The target was a DUF3090 family protein from Actinomycetota.

Target sequence: MAMNNLGPAEWFVVGAIGPPGKRRFYFQVVADGNRHSLLAEKQQVEALASQGWRSLQRSGVEVDATAVESILSSDLEIDDPAGGEDFRVGTINVGIRPSGLMNISFESDRDEQGLMFMVSPEQFRAMALLARRLVRAGRPICPWCRLPKNPDGHECPARN

Starting minibinder: MIKPKRKKFPGGIEVPIFDDPDDQLEQIKITKNNVYIFIFKGGKEPPEIIKLPYKDIDEDEDQ

The two are predicted to dock like this:
Amino acid sequence: MAMNNLGPAEWFVVGAIGPPGKRRFYFQVVADGNRHSLLAEKQQVEALASQGWRSLQRSGVEVDATAVESILSSDLEIDDPAGGEDFRVGTINVGIRPSGLMNISFESDRDEQGLMFMVSPEQFRAMALLARRLVRAGRPICPWCRLPKNPDGHECPARN
Amino acid sequence: MIKPKRKKFPGGIEVPIFDDPDDQLEQIKITKNNVYIFIFKGGKEPPEIIKLPYKDIDEDEDQ
């Protein structure tokens, strides 16, 4: 598969557009002055955020907490693609180099489109924290224990 | 546009090689159905491959 190689990302974020229960999730990348919007499923966002972070930790990659906080304090709101996204995400690949530099590719689920780019571990960590916030904000609240429910099921402490 | 080389593993699993494969500590492949985690051991040893279904990923573990 041929990939559009964007080089280092200036900006890599995740966001959601729409009301609860009908949110569309997007990854957005700005590189070389161009914005790319990629429509994603909630579970793809969750998987990338959690497993990418766990992989950084497992690999011993040093992450500068001050740099992460600097990124999180900036304007990270996505632009609504309004149906003009580059493509819908099928497959995501991440590679972690010894330097901590992360190669990321997104492949379309319907055709031969793909993007690849590089992010710092700090850019990735900030994106992963945004993803966690977005996912948690959309979870329904259990009426019994007042805790957010998981999409597949819920071990409710108030009923056990 | 570039066409990255790909490496095949048992079960028909393919991943792109972003650069020299010996320069990766780990690689992750996220499909519509599951996640594959590749932990590279360096040199000529095959990686450890972990397959996770999505249900095992939905934990809120953030350090």

All structures and effects described here were computed rather than measured, with each effect judged by comparing how the predicted interfaces scored.

Round 1 introduced I2L, F18G, L25M and K32N into the starting design, the first template, and predicted binding was much weaker. The binder's Phe18 had covered a patch formed by target residues Asn93 to Gly95, Asn103 to Ser105 and Met116. Glycine left this surface bare, which was probably the main cost. Leu2 also lost a backbone hydrogen bond to the target's Met3, Met25 no longer reached its Arg97, and Asn32 gave up a salt bridge to its Asp109. The template was unchanged.

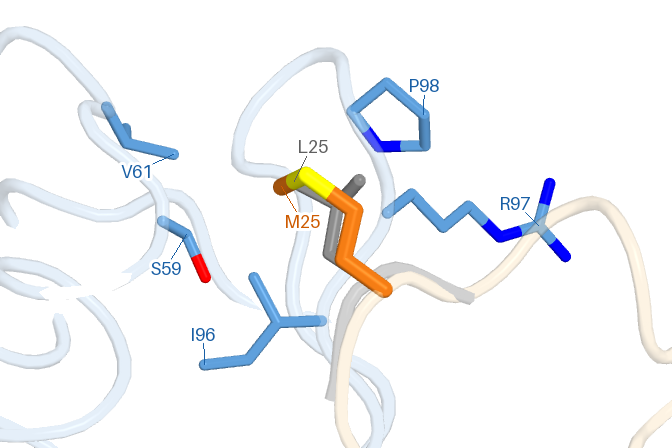
L25M near target Ser59, Ile96, Arg97 and Pro98, with the old side chain gray, the new one orange and the target's residues blue. These views use one predicted model apiece and draw its polar contacts as dashes; some don't hold up in repeat predictions, and the text doesn't count them.

In round 2, R6K, Q24M, L25T and Q27E had a negative predicted effect. The binder's Leu25 had rested against target Ser59, Arg97 and Pro98. The shorter threonine kept only Pro98 among these, though it still hydrogen-bonded to the backbone of target Ile96. Lys6 did not reproduce the arginine's salt bridge to target Glu107. Met24 spread farther across the target, evidently without compensating for the other changes.

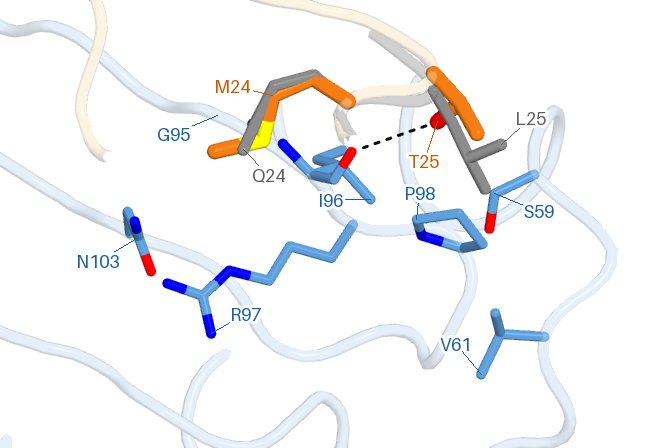
L25T and Q24M beside target Ser59, Gly95 to Pro98 and Asn103.

The round 3 mutations, L25E, E26D, I30A and L52F, were expected to hurt severely. No reliable binding arrangement emerged, so only the template's contacts offered clues. There, the binder's third strand paired with a target strand, residues 25 and 26 bonding to the backbone of Ile96 and residue 30 to that of Ile92. Binder Ile30 also nestled against the target's Ala47, Leu48 and Ile92. Removing that hydrophobic bulk while altering the other end of the strand may have undermined the pairing.

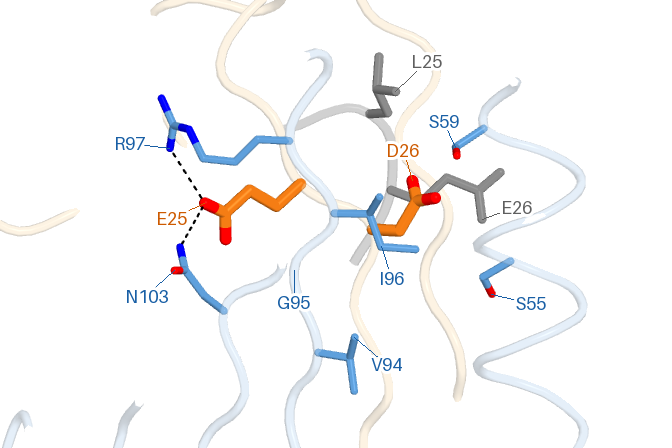
E26D and L25E with target Ser55, Ser59 and Val94 to Arg97.

Round 4 combined R6K, D23L, E26Q and Y54H, giving a design that was inferior by the score. The binder's Glu26 had formed a salt bridge with target Arg58. Glutamine preserved hydrogen bonds to Ser55 and Arg58 but could not supply the complementary charge. Binder His54 retained the tyrosine's contact with target Gln43 and lost that with Ala47, while Lys6 again found no lasting partner. Several modest losses may have added up.

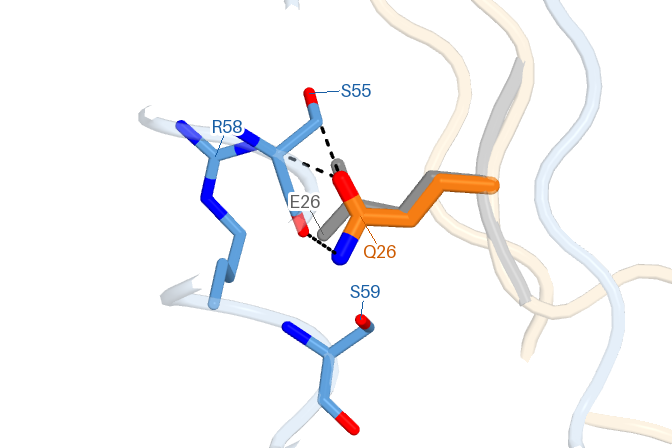
E26Q next to target Ser55, Arg58 and Ser59.

With D23F, E26W, I57H and D62Y in round 5, predicted binding became far weaker. The binder shifted, and its residues 25 and 26 both lost their backbone bonds to target Ile96. Trp26 lay against the target's Ser55, Ser59 and Ile96 without engaging Arg58, suggesting that the indole was too bulky to sit there with the strands paired. Binder His57 moved from target Ala47 to Glu46, and Tyr62 exchanged a salt bridge with target Arg132 for contact with Pro140 and Pro151.

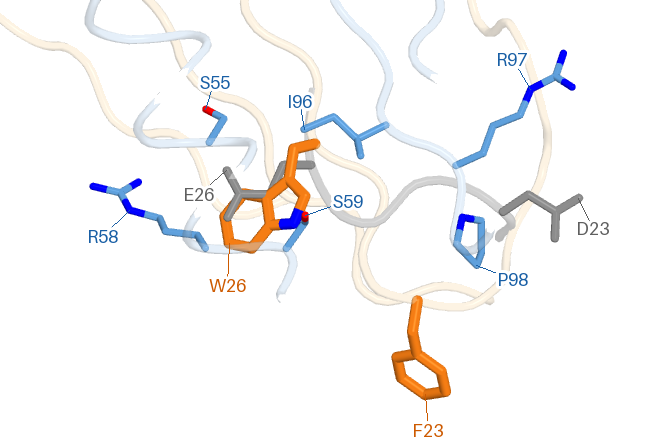
E26W and D23F near target Ser55, Arg58, Ser59 and Ile96 to Pro98.

Round 6 tested R6M, T31I, D58L and E61I, and the predicted effect was neutral. In the binder's helix, Leu58 removed a negative charge close to target Glu46 and Asp152. Ile61 settled against target Ala131, Arg132 and Val135, whereas the glutamate had only grazed Arg54. These plausible gains may have been offset by the loss of salt bridges from binder residues 6 and 32 to target Glu107 and Asp109. None of the mutations was kept.

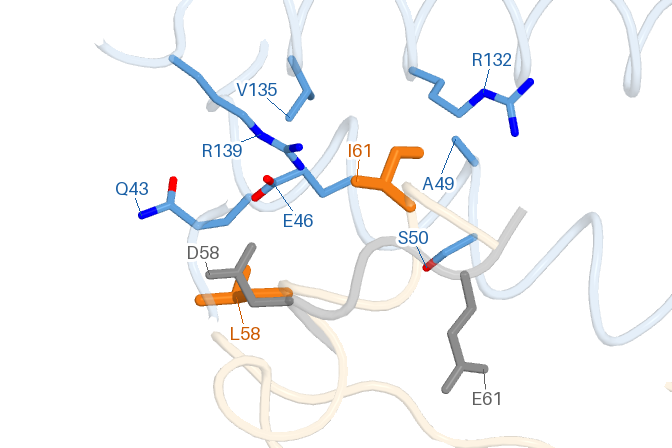
E61I and D58L near target Glu46, Arg132 and Val135, with the old binder superimposed on the new pose.

In round 7, M1Y, D23W, Q27W and Y54S were expected to hurt. Binder Tyr1 met the same N-terminal target residues as methionine had, and Trp23 stayed peripheral. Trp27 gained contact with target Val94 and Gly95, but the binder's Phe18 lost its hold on Asn93 and Gly95, perhaps because the rings competed for space. Ser54 was too small to replace the tyrosine against target Gln43 and Ala47.

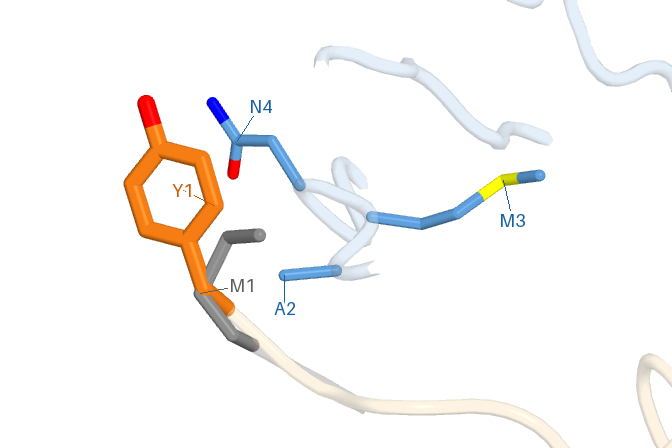
M1Y beside target Ala2, Met3 and Asn4.

Predicted binding was weaker with the round 8 set of L25A, E26D and K29R. Binder Ala25 maintained the backbone bond to target Ile96 but lost the leucine's side-chain contacts. Asp26 still bonded to target Ser55 and paired its charge with Arg58, though it no longer lay along the arginine. Arg29 touched target Thr91 as lysine had. Shortening residues 25 and 26 together probably left the interface looser despite the surviving polar bonds.

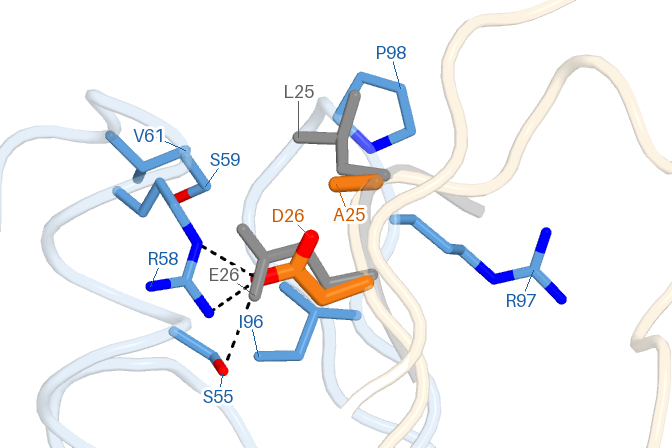
E26D and L25A with target Ser55, Arg58, Ser59 and Ile96 to Pro98.

Round 9 brought F18V, K32L and Y54G, whose predicted effect was strongly negative. Binder Val18 reached only Asn103 and Met116 of the target patch that phenylalanine had spanned. Gly54 abandoned target Gln43 and Ala47, and Leu32 could not form the salt bridge to target Asp109. Taken with round 1, the result suggested that position 18 needed the breadth of a ring, although neither round changed it alone.

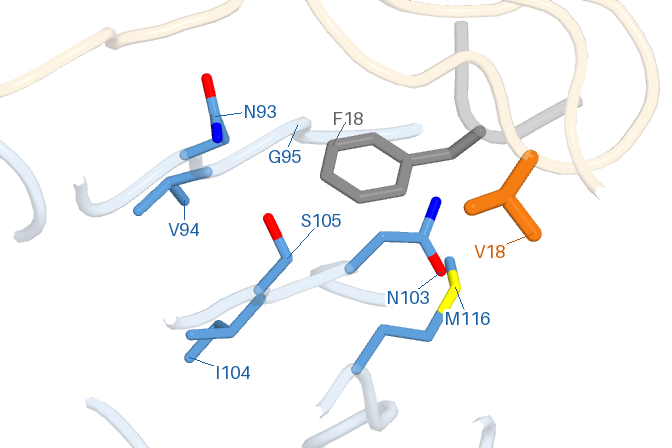
F18V over target Asn93 to Gly95, Asn103 to Ser105 and Met116.

The round 10 design, carrying Q27T, I39V and E61N, was inferior by the score. Binder positions 27 and 61 had made little contact before mutation and gained none. Ile39, however, had leaned against target Arg58, which the shorter valine failed to reach. Binder Glu26 also stopped lying against that arginine, so poorer enclosure of Arg58 was a plausible cause.

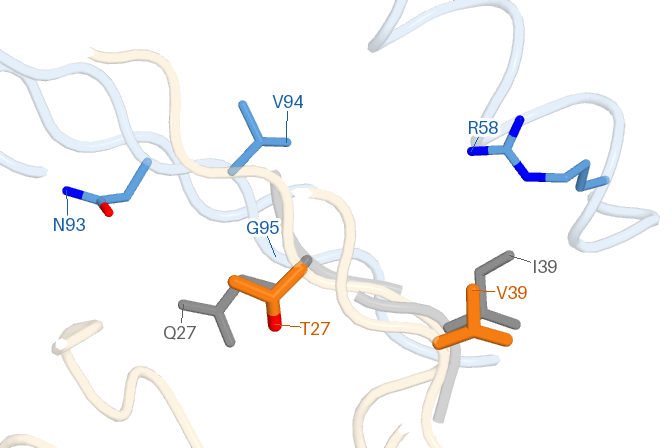
Q27T and I39V near target Arg58 and Asn93 to Gly95.

In round 11, I2A, L25K and Q63E weakened predicted binding. The binder's Ile2 had bonded to the backbone of target Met3 and touched Asn5 and Met116, whereas alanine merely brushed Met3. Lys25 preserved the contacts with target Ser59, Pro98 and the Ile96 backbone, losing only Arg97, and Glu63 remained marginal. The N-terminal loss was the most visible change, but its share of the effect was uncertain.

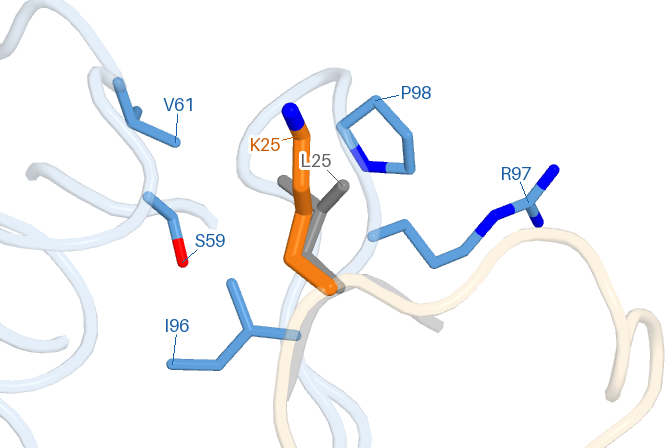
L25K beside target Ser59, Ile96, Arg97 and Pro98.

Round 12 applied M1R, P4Q, L25Y and K32R, and predicted binding was essentially unchanged. Binder Arg32 conserved the salt bridge to target Asp109 while staying near the like-charged Arg88. Arg1 and Tyr25 lost most of their predecessors' contacts, but Gln4 added a backbone bond to the target's Met1 and reached its Met116. Gains and losses may have balanced, and the leucine contacts at position 25 were apparently not indispensable. The template was retained.

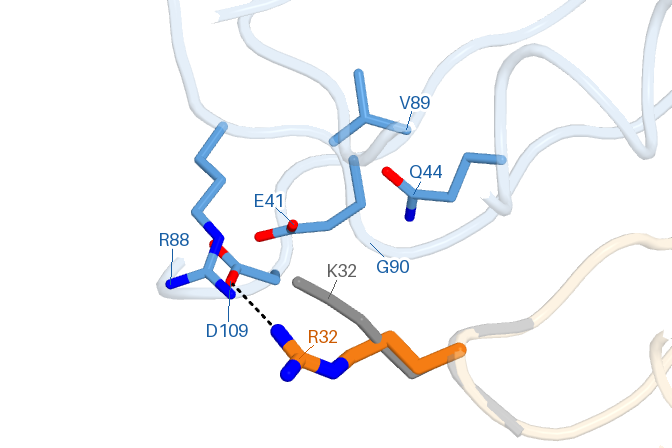
K32R among target Gln44, Arg88 and Asp109.

Q27V, D60Q and D62N, in round 13, were expected neither to help nor to hurt. Neutralizing the binder's aspartates removed salt bridges from position 60 to target Arg136 and Arg139, and from position 62 to Arg132. Gln60 instead hydrogen-bonded to target Gln51 and rested against Arg54. The original ion pairs may have been worth little, as is common where water competes for charged groups. The starting design remained the template.

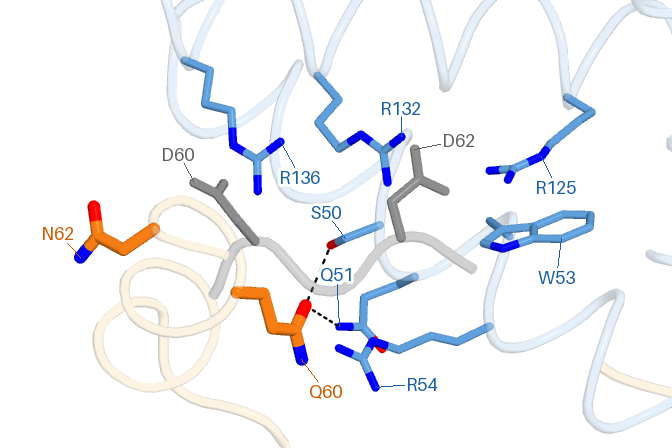
D60Q and D62N near target Gln51, Arg54, Arg132 and Arg136.

Round 14 joined P16L, L25K, Q27A and D58K, and predicted binding was stronger. Binder Lys58 had no persistent partner, but it replaced an acid that had sat near target Glu46 and Asp152, so relief of repulsion was a reasonable explanation. Leu16 met target Asn93 as proline had, and Ala27 stayed marginal. Lys25 made the same contacts as in the unfavorable round 11, giving no clear reason to credit it. This design became the template with all four mutations.

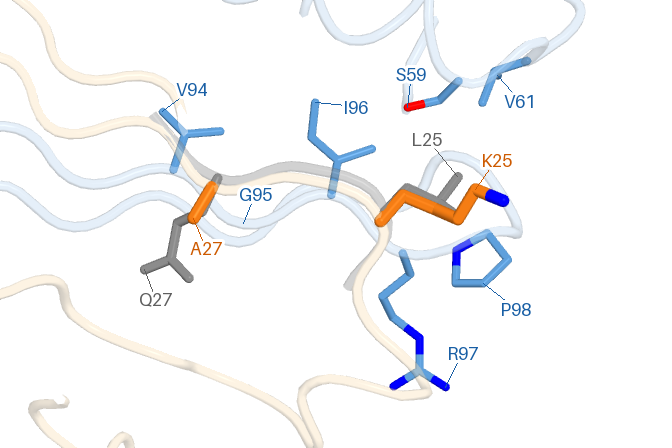
L25K and Q27A with target Ser59 and Val94 to Pro98.

In round 15, L16P, N34A and E61F had a positive predicted effect. The restored binder Pro16 still touched target Asn93, and position 34 stayed clear of the target. Phe61, replacing a scarcely engaged glutamate, fitted among target Glu46, Ser50, Arg132 and Val135. Its ring could cover the valine and the nonpolar stems of the charged side chains, making it the likeliest contributor. In this model, binder Lys58 also formed a salt bridge with target Glu46. The design was adopted as the new template.

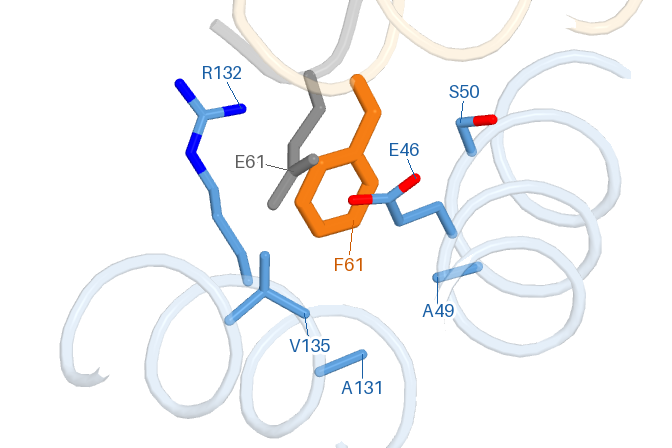
E61F among target Glu46, Ser50, Arg132 and Val135.

Round 16 added Q24Y, A27S and I57V, and the result was about level by the score. Binder Tyr24 lay along target Gly95 to Arg97 and hydrogen-bonded to Asn103, much more than the glutamine had done. However, binder Phe18 lost target Val94, Gly95 and Ile104, and Val57 no longer reached target Gln51. As in round 7, a new ring nearby seemed to gain contact at the expense of Phe18. The mutations were not carried forward.

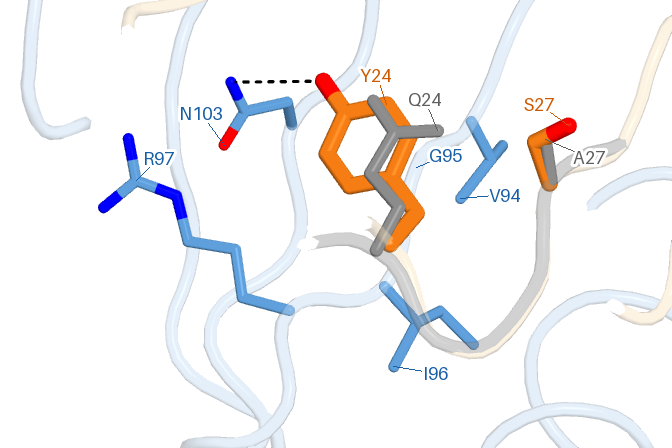
Q24Y and A27S beside target Val94 to Arg97 and Asn103.

The round 17 mutations, K41R, K58D and F61E, were expected to hurt. Binder position 41 was away from the interface with either residue. Restoring the original acids erased Lys58's contacts with target Glu46 and Pro151, along with all of Phe61's contacts. The binder's neighboring Ile57 and Asp60 also let go of target Gln51. This supported the value of Lys58 and Phe61 together, without separating their contributions.

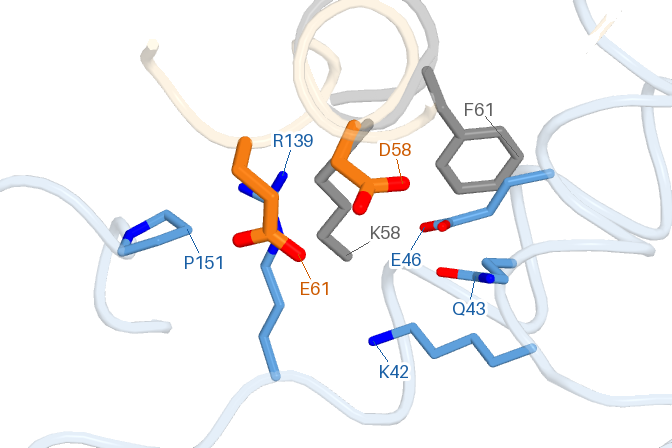
F61E and K58D near target Lys42, Glu46, Arg139 and Pro151, with the old binder overlaid on the new pose.

Round 18 tried I2V, F18W, K25E and F61H, and predicted binding was much weaker. Binder Trp18, despite its size, missed target Gly95 and Ile104, suggesting that shape mattered as well as area. Glu25 lost the lysine's contact and hydrogen bond with target Ser59. The more polar His61 made a backbone-mediated bond with target Arg132 but did not fill the phenylalanine's site, and binder Ile57 drew away from target Ala47 and Gln51. Disturbing several parts of the interface at once probably explained the large decline.

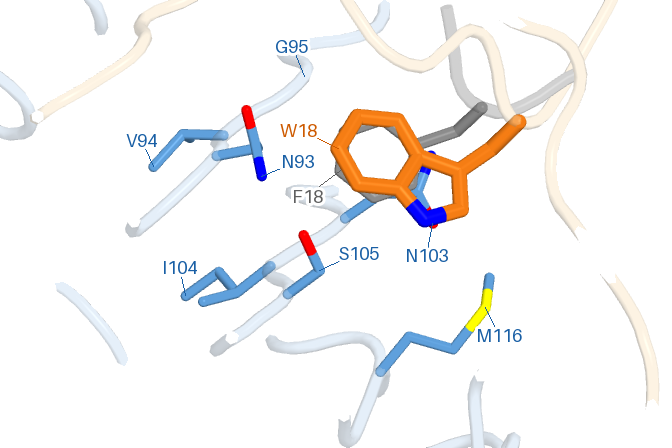
F18W over target Asn93 to Gly95, Asn103 to Ser105 and Met116.

In round 19, E26I, K58E, D60Q and Q63N gave a negative predicted effect. Binder Ile26 kept the strand pairing and fitted against the target, but forfeited the Ser55 hydrogen bond and the Arg58 salt bridge. Glu58 turned attraction to target Glu46 into a like-charge encounter. Gln60 replaced a salt bridge to target Arg54 with a hydrogen bond, and Asn63 lost the glutamine's bonds to target Arg54 and Arg132. Because D60Q had been tolerated in round 13, the charge changes at 26 and 58 were the stronger suspects.

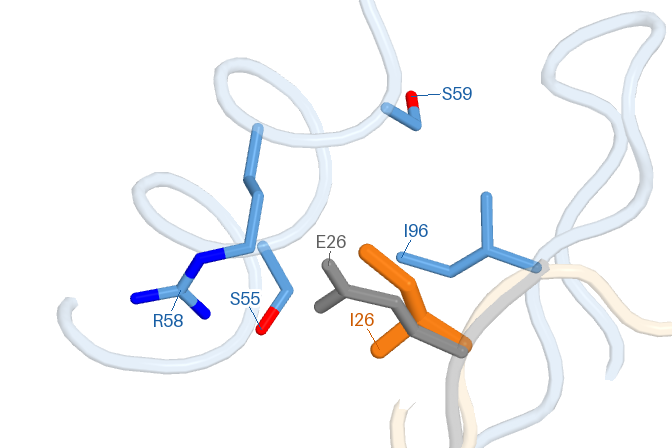
E26I next to target Ser55, Arg58, Ser59 and Ile96.

The best design overall was the round 15 template, which differed from the start by L25K, Q27A, N34A, D58K and E61F. Its predicted binding was far stronger than the starting design's, and its interface was modelled with confidence.

Final sequence: MIKPKRKKFPGGIEVPIFDDPDDQKEAIKITKNAVYIFIFKGGKEPPEIIKLPYKDIKEDFDQ

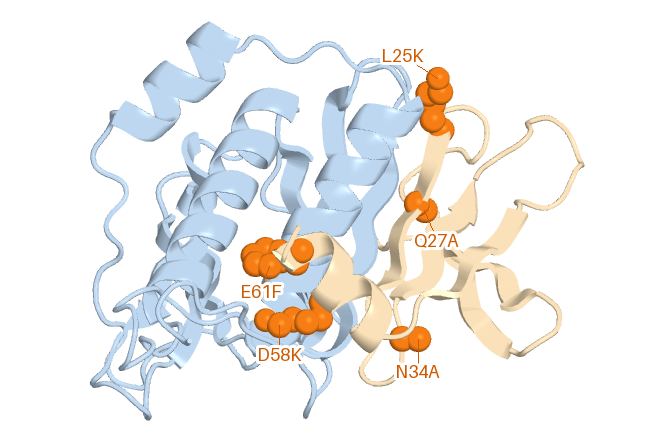
The final complex, with the target pale blue, the binder pale orange and the side chains that differ from the start shown as orange spheres.

The predictions favored a binder whose residues 25 to 30 paired with the target strand from Ile92 to Ile96. Along it, Glu26 supplied the length and charge to engage target Ser55 and Arg58, with binder Ile39 adding contact to the arginine in the starting design. Ile28 and Ile30 provided hydrophobic bulk against target Gln51, Val94, Ala47 and Leu48. Position 25 accommodated leucine or lysine, whereas designs with glutamate there fared very poorly. Beside the strand, phenylalanine at position 18 suited the patch around target Gly95 and Ile104 better than any smaller or larger replacement tried.

In the binder's helix, the predictions favored Tyr54 and Ile57 against target Gln43, Ala47 and Gln51, lysine at 58 facing Glu46, and phenylalanine at 61 against Arg132 and Val135. Salt bridges at binder positions 6, 32, 60 and 62 appeared more negotiable. Since mutations always came in groups, these preferences remained inferences. They argued against acids at 58, polar residues at 61, loss of the charge at 26, shrinking the hydrophobic anchors, and adding rings that crowded Phe18 or the paired strands.